Designing a Minibinder for a Thioredoxin-like Protein

The starting design is a 65-residue helical minibinder that lays its second and third helices against a thioredoxin-like fold domain-containing protein from Bacillota.

Target: MSEKLVVDILTLDAVQCAACQYMLEAVTALPENVRQHIQYKEWNIKGPEGINKFLEYKARVLPTIVINGDIVFESIIPMYEELLDALAARAPDVLKTEIEKVRTTE

Starting design: PSLKEIMEEIRKVYEELRKQGGTLQDVAKGFKKVIEANIGKLNDEEREELYDVIDKMYSEIMASR

Predicted complex (target, then binder):
């Protein structure tokens, strides 16, 4: 059974929140071999669904990256290597392998 | 209630919570209650208008220290 790592990105409207835009870009800029093992979604808190996610995860600020239900980055845009580390720490084996390939290939 | 009445309730919730030093979580909780009670009474255009107002209020919180 293939398991994708769930990454939720809690945001305000990207036009009005530059840090939210940068955080979303950090995730979308991940190499394809890594991204194919991630299920990510942006949740804008203007509507009830985004509010529910924000409250469910007990988030406090925006933007926020939640990986498999754990708040990992709050308000601070992770460096590429920090994002990889956070993903690898929580990843199934197949994704860990792909992340290691990225680090050795550049 | 009409869209204008719902927006006024949202504004009152926002103003009261901000006066009390309410966090983004506090404001989001307050907005959720008003939205859930009233969203079924609004058409799609009205919902988008309400969401736009709410989005601006969130932006104000994020811009303040």
């Amino acid at each position: 059974m293939s398991e994708k790592l769930v990454v939720d990105i809690l945001t305000l409207d990207a036009v009005q929140c530059a840090a939210c835009q940068y955080m979303l870009e950090a995730v979308t800029a991940l190499p394809e071999n890594v991204r194919q093992h991630i299920q990510y979604k942006e949740w804008n808190i203007k509507g009830p669904e985004g509010i529910n996610k924000f409250l469910e995860y007990k988030a406090r600020v925006l933007p926020t990256i939640v990986i498999n239900g754990d708040i990992v980055f709050e308000s601070i845009i992770p460096m590429y290597e920090e994002l990889l580390d956070a993903l690898a720490a929580r990843a199934p084996d197949v994704l860990k392998t792909e992340i290691e390939k990225v680090r050795t290939t550049e | 209630p009409s869209l204008k009445e719902i927006m006024e309730e949202i504004r009152k919730v926002y103003e009261e919570l901000r006066k009390q030093g309410g966090t983004l979580q506090d404001v989001a909780k307050g907005f959720k209650k008003v939205i859930e009670a009233n969203i079924g009474k609004l058409n799609d255009e009205e919902r988008e208008e309400l969401y736009d107002v709410i989005d601006k209020m969130y932006s104000e919180i994020m811009a303040s220290r």

The second helix rests on the target's Pro48, Ile51, Asn52, Phe54 and Leu55 and reaches the loop at Ala59. The third lies along target loops bearing Leu12, Gln16, Ile45, Lys46 and Leu62. All structures and binding effects here come from computation, not experiment. Each variant mutates the binder and is compared with the best design so far.

1. Binder residues Ile35 and Met62 touch the target's Pro48 and Leu62, respectively, while Ile54 and Asp55 meet its Lys46. What happens with I35V, I54V, D55E and M62S? Result: The predicted effect is strongly negative, with no reliable pose. Shortening three nonpolar side chains may cost too much packing, but no single mutation can be blamed.

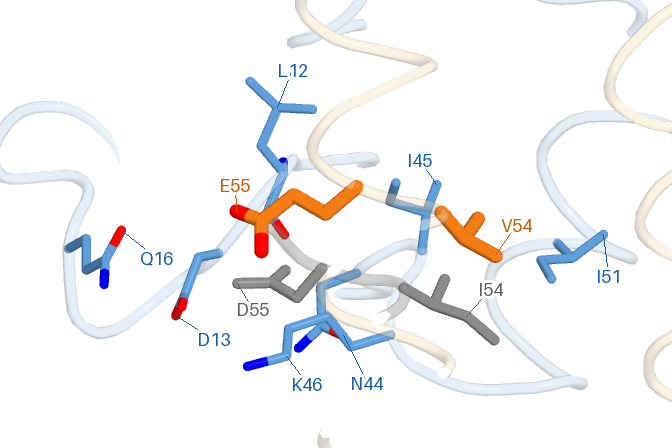
D55E and I54V near the target's Asp13 and Lys46, with old side chains gray, new ones orange and target residues blue. Each close-up shows one of several predicted models, with close polar atoms joined by dashes; a bond that most other predictions lack is treated as absent in the text.

2. Leu24 sits against the target's Ile45, Phe54 and Leu62, and Ser59 hydrogen-bonds to its Gln16. How do L24N and S59N fare? Result: They are expected to reduce affinity sharply, and placement becomes uncertain. A polar amide probably suits Leu24's oily surroundings poorly, though S59N may contribute.

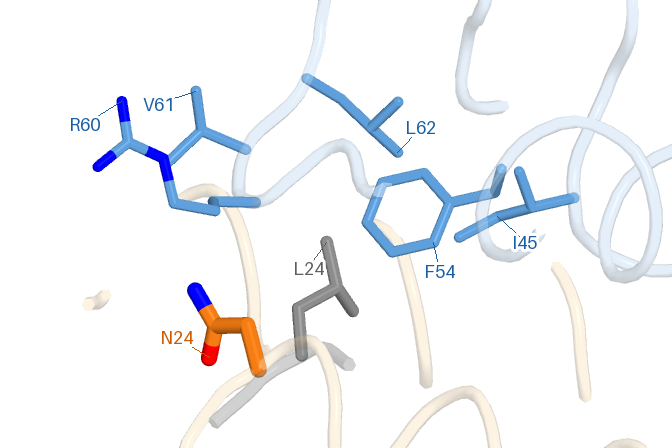
L24N overlaid on the earlier pose, by the target's Ile45, Phe54 and Leu62.

3. In the second helix, Ala28 grazes the target's Ile51 and Phe54, and Glu36 its Asn52. What do A28P and E36F do? Result: The variant is a far poorer predicted binder, with no dependable pose. Proline lacks the backbone NH that a helix needs, so it may distort this one.

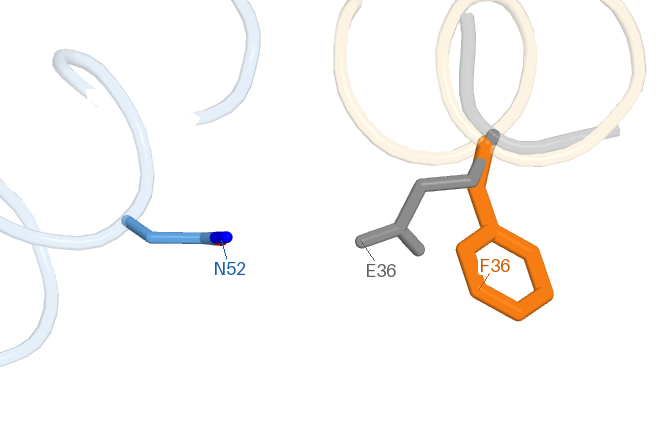
E36F overlaid on the earlier pose, by the target's Asn52.

4. Leu24 and Ala28 both face the target's Phe54. What of L24I with A28S? Result: The pair is predicted to destabilize the complex greatly, leaving its arrangement unclear. Isoleucine branches closer to the backbone and serine adds polarity; either could disturb a close nonpolar fit.

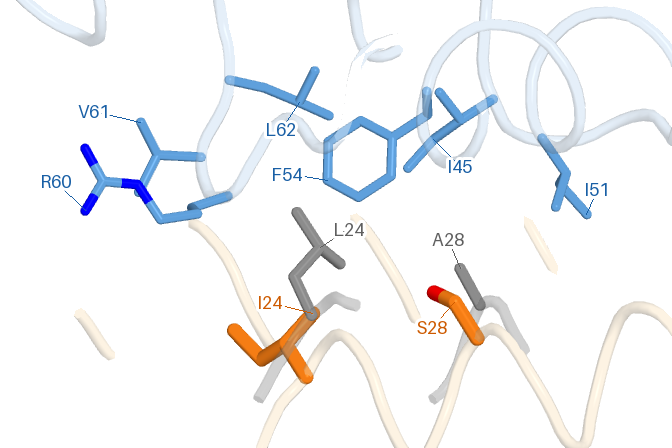
L24I and A28S overlaid on the earlier pose, by the target's Ile51 and Phe54.

5. Gln25 hydrogen-bonds to the target's Ala59 backbone, while Leu24, Asp55 and Met62 touch its Phe54, Lys46 and Leu62, respectively. How does L24M, Q25L, D55E and M62P compare? Result: The predicted effect is negative, and no trustworthy pose emerges. Leucine's side chain cannot keep Gln25's hydrogen bond, and proline may fray the third helix.

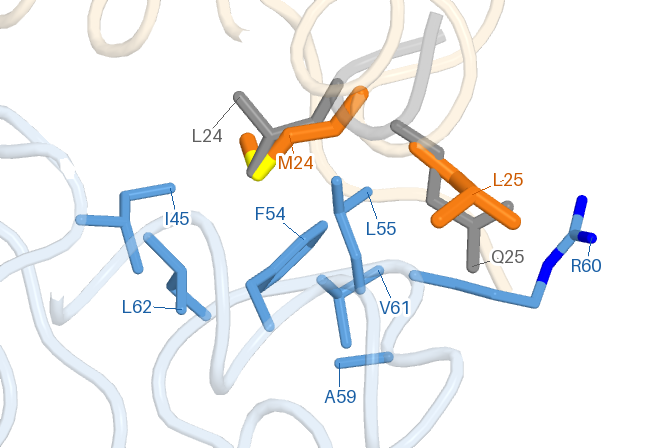
L24M and Q25L near the target's Phe54 and Ala59.

6. Tyr51 covers the target's Lys46, Gly47 and Pro48, and Leu24 meets its Ile45, Phe54 and Leu62. What follows from L24F and Y51N? Result: This is a poorer predicted binder, of uncertain placement. Phenylalanine may crowd its site, or asparagine may cover too little of the loop.

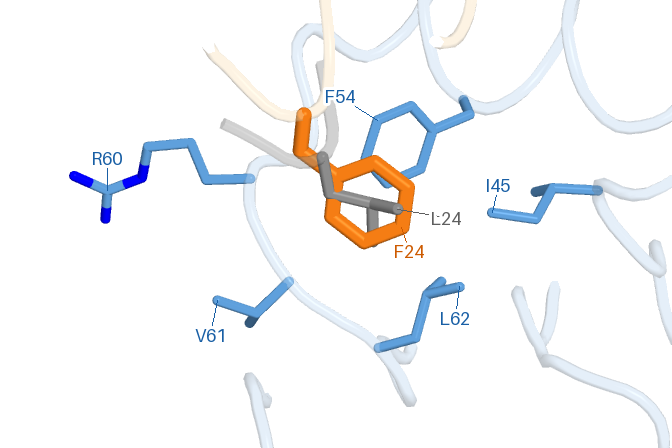
L24F near the target's Ile45, Phe54 and Leu62.

7. Gln25 and Lys32 hydrogen-bond to the target's Ala59 and Asn52, Ala28 brushes its Phe54, and Asp55 contacts its Lys46. What about Q25A, A28L, K32L and D55W? Result: The set is expected to reduce affinity and gives no reliable pose. Nonpolar replacements perhaps fail to make up for the lost hydrogen bonding.

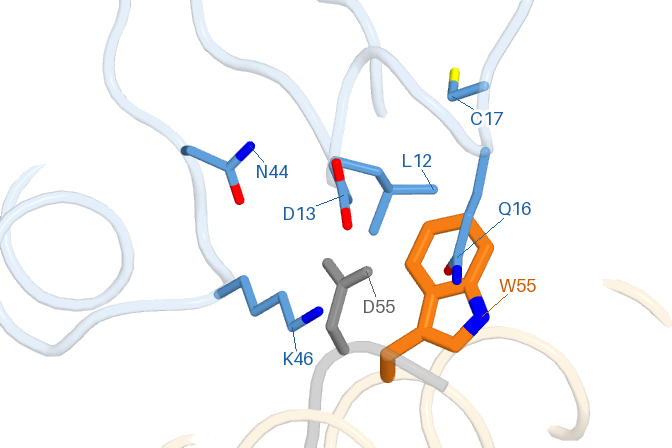
D55W near the target's Asp13, Gln16 and Lys46.

8. Ile35 rests on the target's Pro48, and Ser59 hydrogen-bonds to its Gln16. How do I35Y and S59A fare? Result: They are expected to enhance affinity and are carried forward. Tyr35 spreads over the target's Lys46, Gly47, Pro48 and Ile51 and hydrogen-bonds to the Lys46 backbone, while Ala59 nestles against target Gln16. Binder Asp55 also gains a hydrogen bond to the target's Asp13 backbone. Tyrosine's broad ring and hydroxyl plausibly suit this turn, though the two mutations are not separated.

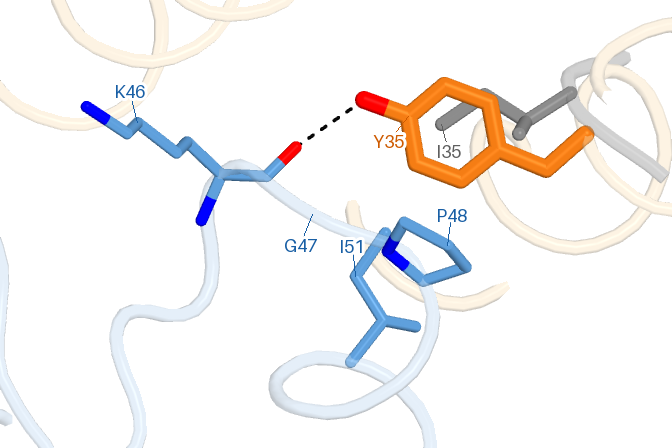
I35Y near the target's Lys46, Gly47, Pro48 and Ile51.

9. Gln25 now hydrogen-bonds to the target's backbone at Lys58 and Ala59. What does Q25R do alone? Result: The predicted effect is neutral, and Gln25 stays. Arginine bonds to the backbone of target Phe54, Leu55 and Ala59, apparently trading one workable arrangement for another.

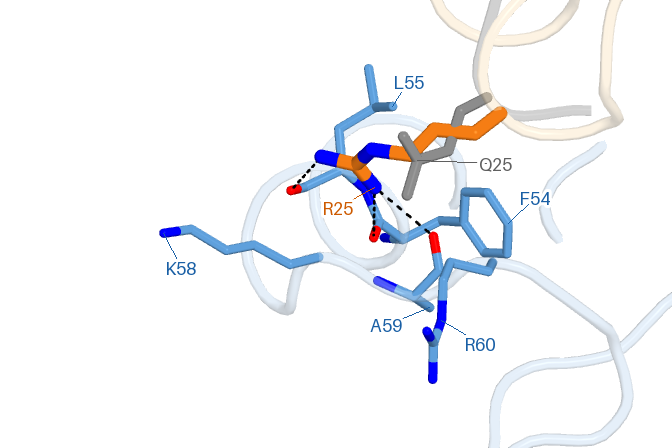
Q25R near the target's Phe54, Leu55 and Ala59.

10. Tyr58 lies against the target's Leu12 and Ile45 and hydrogen-bonds to the Ile45 backbone. What is the effect of Y58A? Result: It is predicted to stabilize the complex and is kept. Alanine only skims the target's Leu12 and Leu62, and Tyr35 loses its hydrogen bond, but Gln25 gains contacts with target Phe54, Leu55 and Lys58. Removing bulk may let the helices settle differently; the local contacts do not explain the gain.

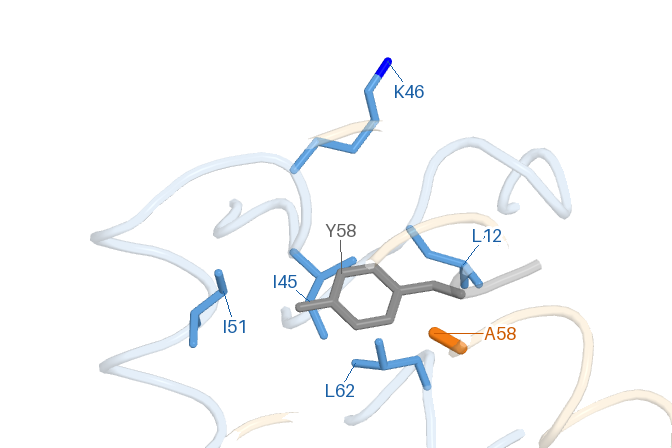
Y58A near the target's Leu12, Ile45 and Leu62.

11. Lys32 hydrogen-bonds to the target's Asn52, and binder Ala59 lightly touches its Leu12 and Ala14. What happens with K32Y and A59K? Result: The predicted effect is strongly negative, with no dependable pose. Tyrosine may miss the hydrogen bond, or lysine may be too long for position 59.

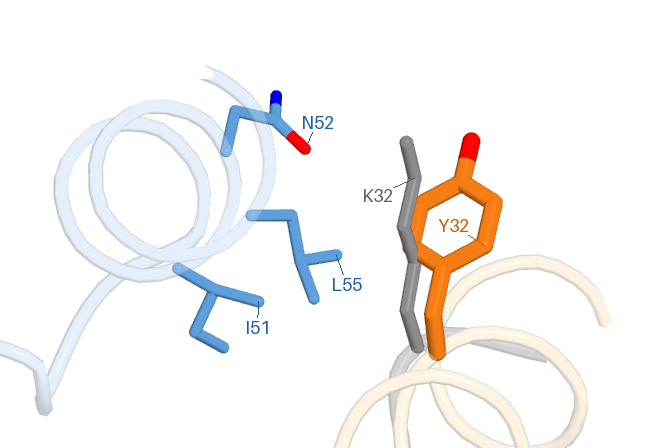
K32Y overlaid on the earlier pose, by the target's Ile51, Asn52 and Leu55.

12. Gln25 bonds to the target's Phe54 and Ala59 backbone and Lys32 to its Asn52; Tyr51 covers target Lys46 to Pro48, and Ile54 touches target Ile45. What of Q25N, K32R, Y51Q and I54F? Result: The variant is a much poorer predicted binder. On the target, Asn25 keeps only the Ala59 bond, Arg32 leaves Asn52 for Leu55, Gln51 holds only Lys46, and the new phenylalanine meets Ile51. These losses probably add up.

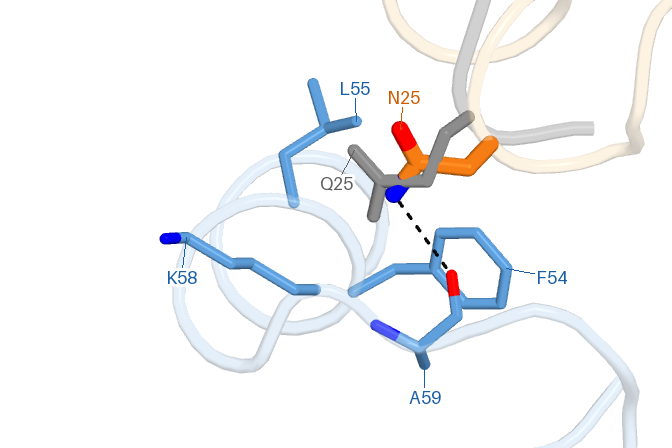
Q25N near the target's Phe54, Leu55 and Ala59.

13. Leu24 currently contacts the target's Phe54 and Leu62. How does L24H fare? Result: This single mutation is predicted to destabilize the complex greatly, leaving no convincing pose. A polar, rigid ring seems a poor substitute for leucine against these nonpolar residues.

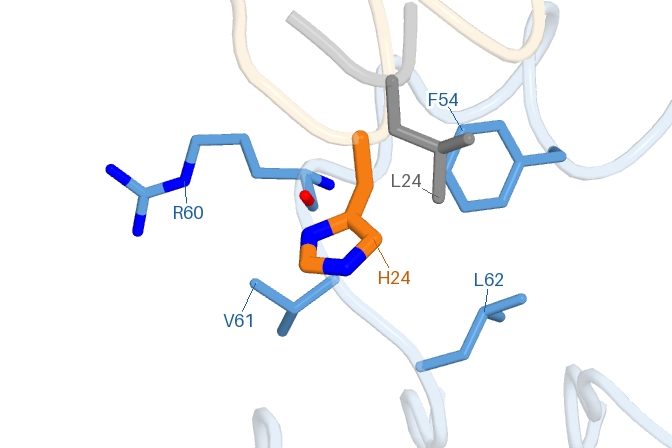
L24H near the target's Phe54 and Leu62.

14. Asp55 hydrogen-bonds to the backbone of the target's Asp13 and Ala14 and touches its Lys46. What does D55N do? Result: It is expected to reduce affinity. Asparagine exchanges the bond to target Ala14 for one to Gln16, and binder Asp52 loses its salt bridge to target Lys46. That rearrangement may be responsible, although other contacts are gained.

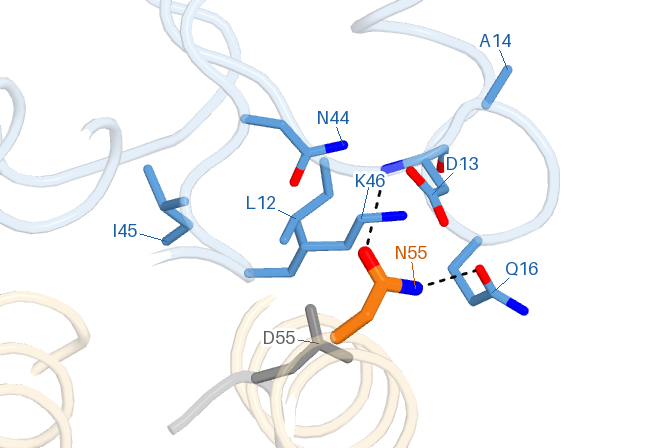
D55N near the target's Asp13, Ala14, Gln16 and Lys46.

15. Tyr51 lies across the target's Lys46 to Pro48, and Asp52 forms a salt bridge with that lysine. What about Y51Q and D52E? Result: The predicted effect is strongly negative, and placement is uncertain. Glutamate keeps the charge but changes its reach, and glutamine covers less surface; either might matter.

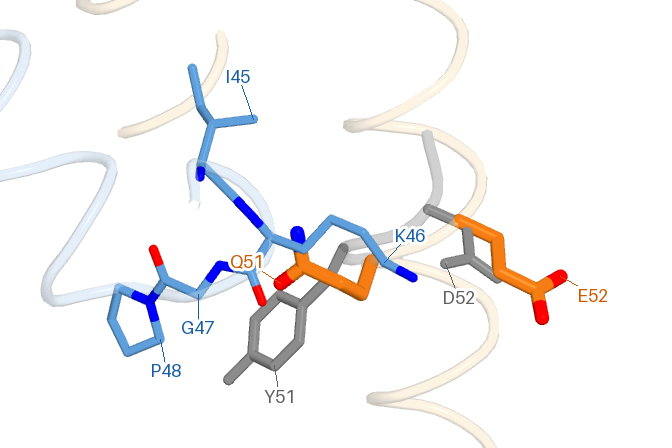
Y51Q and D52E overlaid on the earlier pose, by the target's Lys46 and Pro48.

16. Gln25 bonds to the target's Phe54 and Ala59 backbone, and Ile54 touches its Ile45. How do Q25R and I54V compare? Result: This is a better predicted binder and becomes the best design so far. Arg25 adds a bond to the target's Leu55 backbone and contact with Arg60, Val54 meets target Lys46, and Tyr35 regains its hydrogen bond. Arginine can donate to several carbonyls at a helix end, but it was neutral earlier, so the gain may depend on I54V or the inherited Y58A.

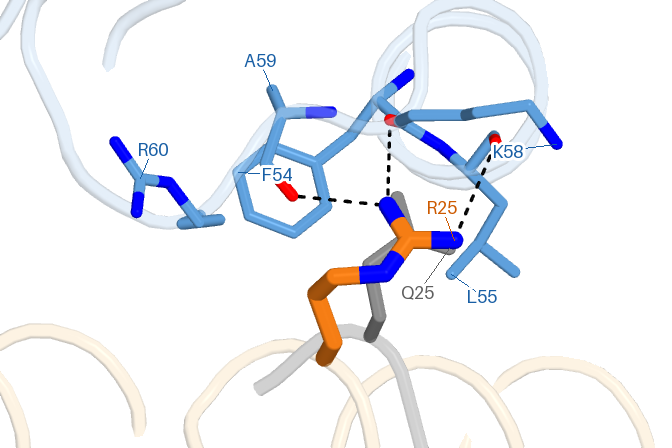
Q25R near the target's Phe54, Leu55, Ala59 and Arg60.

17. Ile39 touches the target's Pro48 and Tyr51 its Lys46 to Pro48. Asp55 bonds to the target's Asp13 backbone but sits near that residue's negative charge, and Ile61 makes no lasting contact. What do I39Y, Y51E, D55A and I61Q do? Result: Together they are expected to enhance affinity and are retained. Tyr39 rests on target Pro48, Glu51 and Ala55 touch target Lys46, and Gln61 stays clear. Neither Asp55 nor Asp52 now crowds target Asp13 with like charge. Reduced repulsion may help, although D55N suggests that removing charge is not enough.

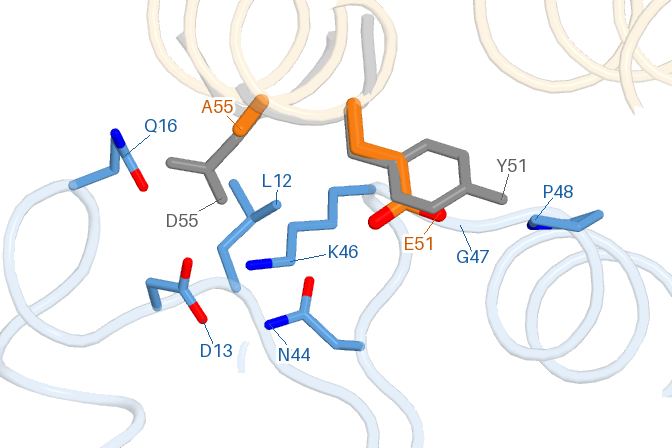
D55A and Y51E near the target's Asp13 and Lys46.

18. Leu24, Ala28 and Lys29 cover the target's Phe54 and Leu55, and Ala58 touches its Leu12. What follows from L24Y, A28M, K29V and A58V? Result: They are predicted to destabilize the complex. Tyr24 reaches target Arg60, Met28 and Val58 reach target Ile45, and Val29 stays on target Leu55, but Arg25 loses its bonds to target Phe54 and Ala59. The added bulk may push that arginine out of place.

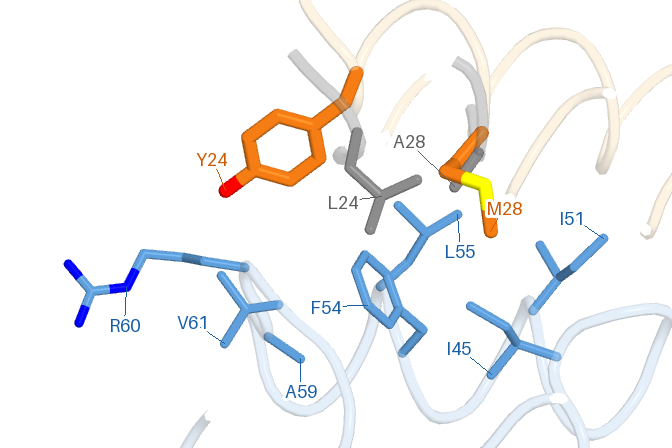
A28M and L24Y near the target's Ile45, Phe54 and Arg60.

19. Ile6 and Lys19, in the first helix, have no persistent target contact. What do I6T and K19R change? Result: Predicted affinity is essentially unchanged, and neither is kept. Both positions stay off the interface, which probably explains this.

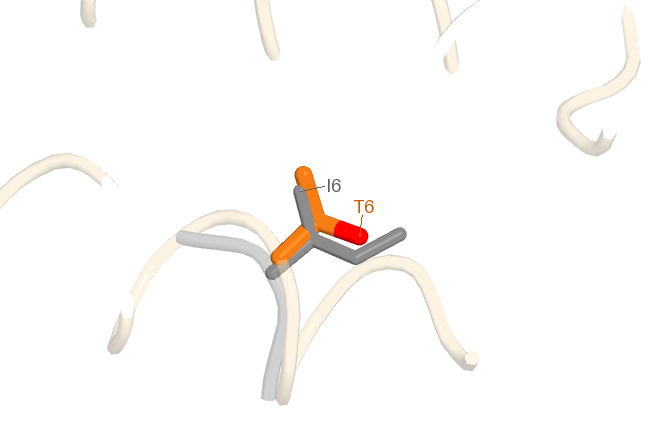
I6T, with no target residue close enough to draw.

The best design overall is variant 17, a far better predicted binder than the start, with a confidently modelled interface. It carries Q25R, I35Y, I39Y, Y51E, I54V, D55A, Y58A, S59A and I61Q.

Final design: PSLKEIMEEIRKVYEELRKQGGTLRDVAKGFKKVYEANYGKLNDEEREELEDVVAKMAAEQMASR

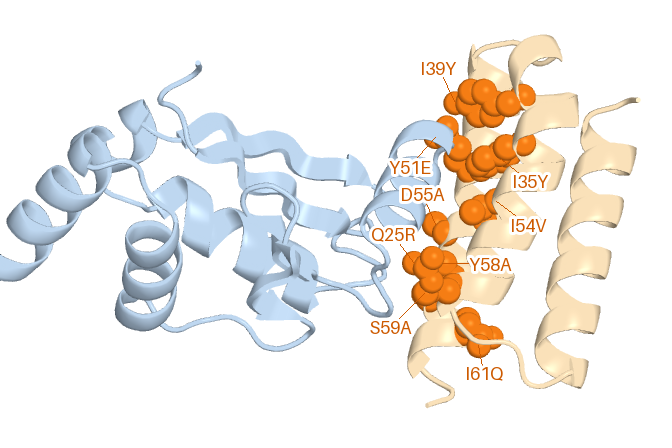
The final complex, with the target pale blue, the binder pale orange and side chains that differ from the start as orange spheres.

What does this target want? On the binder's second helix, the predictions favor leucine at 24 and a small alanine at 28 against the target's Phe54, with Lys29 and Phe31 on its Leu55 and Ile51. They favor long hydrogen-bond donors beside these: Arg25 for the backbone at target Phe54, Leu55 and Ala59, and Lys32 for target Asn52. Tyrosines at 35 and 39 cover the target's Pro48, the first also bonding to its Lys46 backbone.

On the third helix, they favor Glu51 beside the target's Lys46, then small side chains, Val54, Ala55, Ala58 and Ala59, against the loops bearing Lys46, Leu12 and Gln16, and Met62 on target Leu62. They disfavor histidine at 24, asparagine at 55 and tyrosine at 58. Less certainly, since these changes come in groups, they argue against other replacements for Leu24, prolines within the helices, extra bulk around Arg25 and negative charge close to the target's Asp13.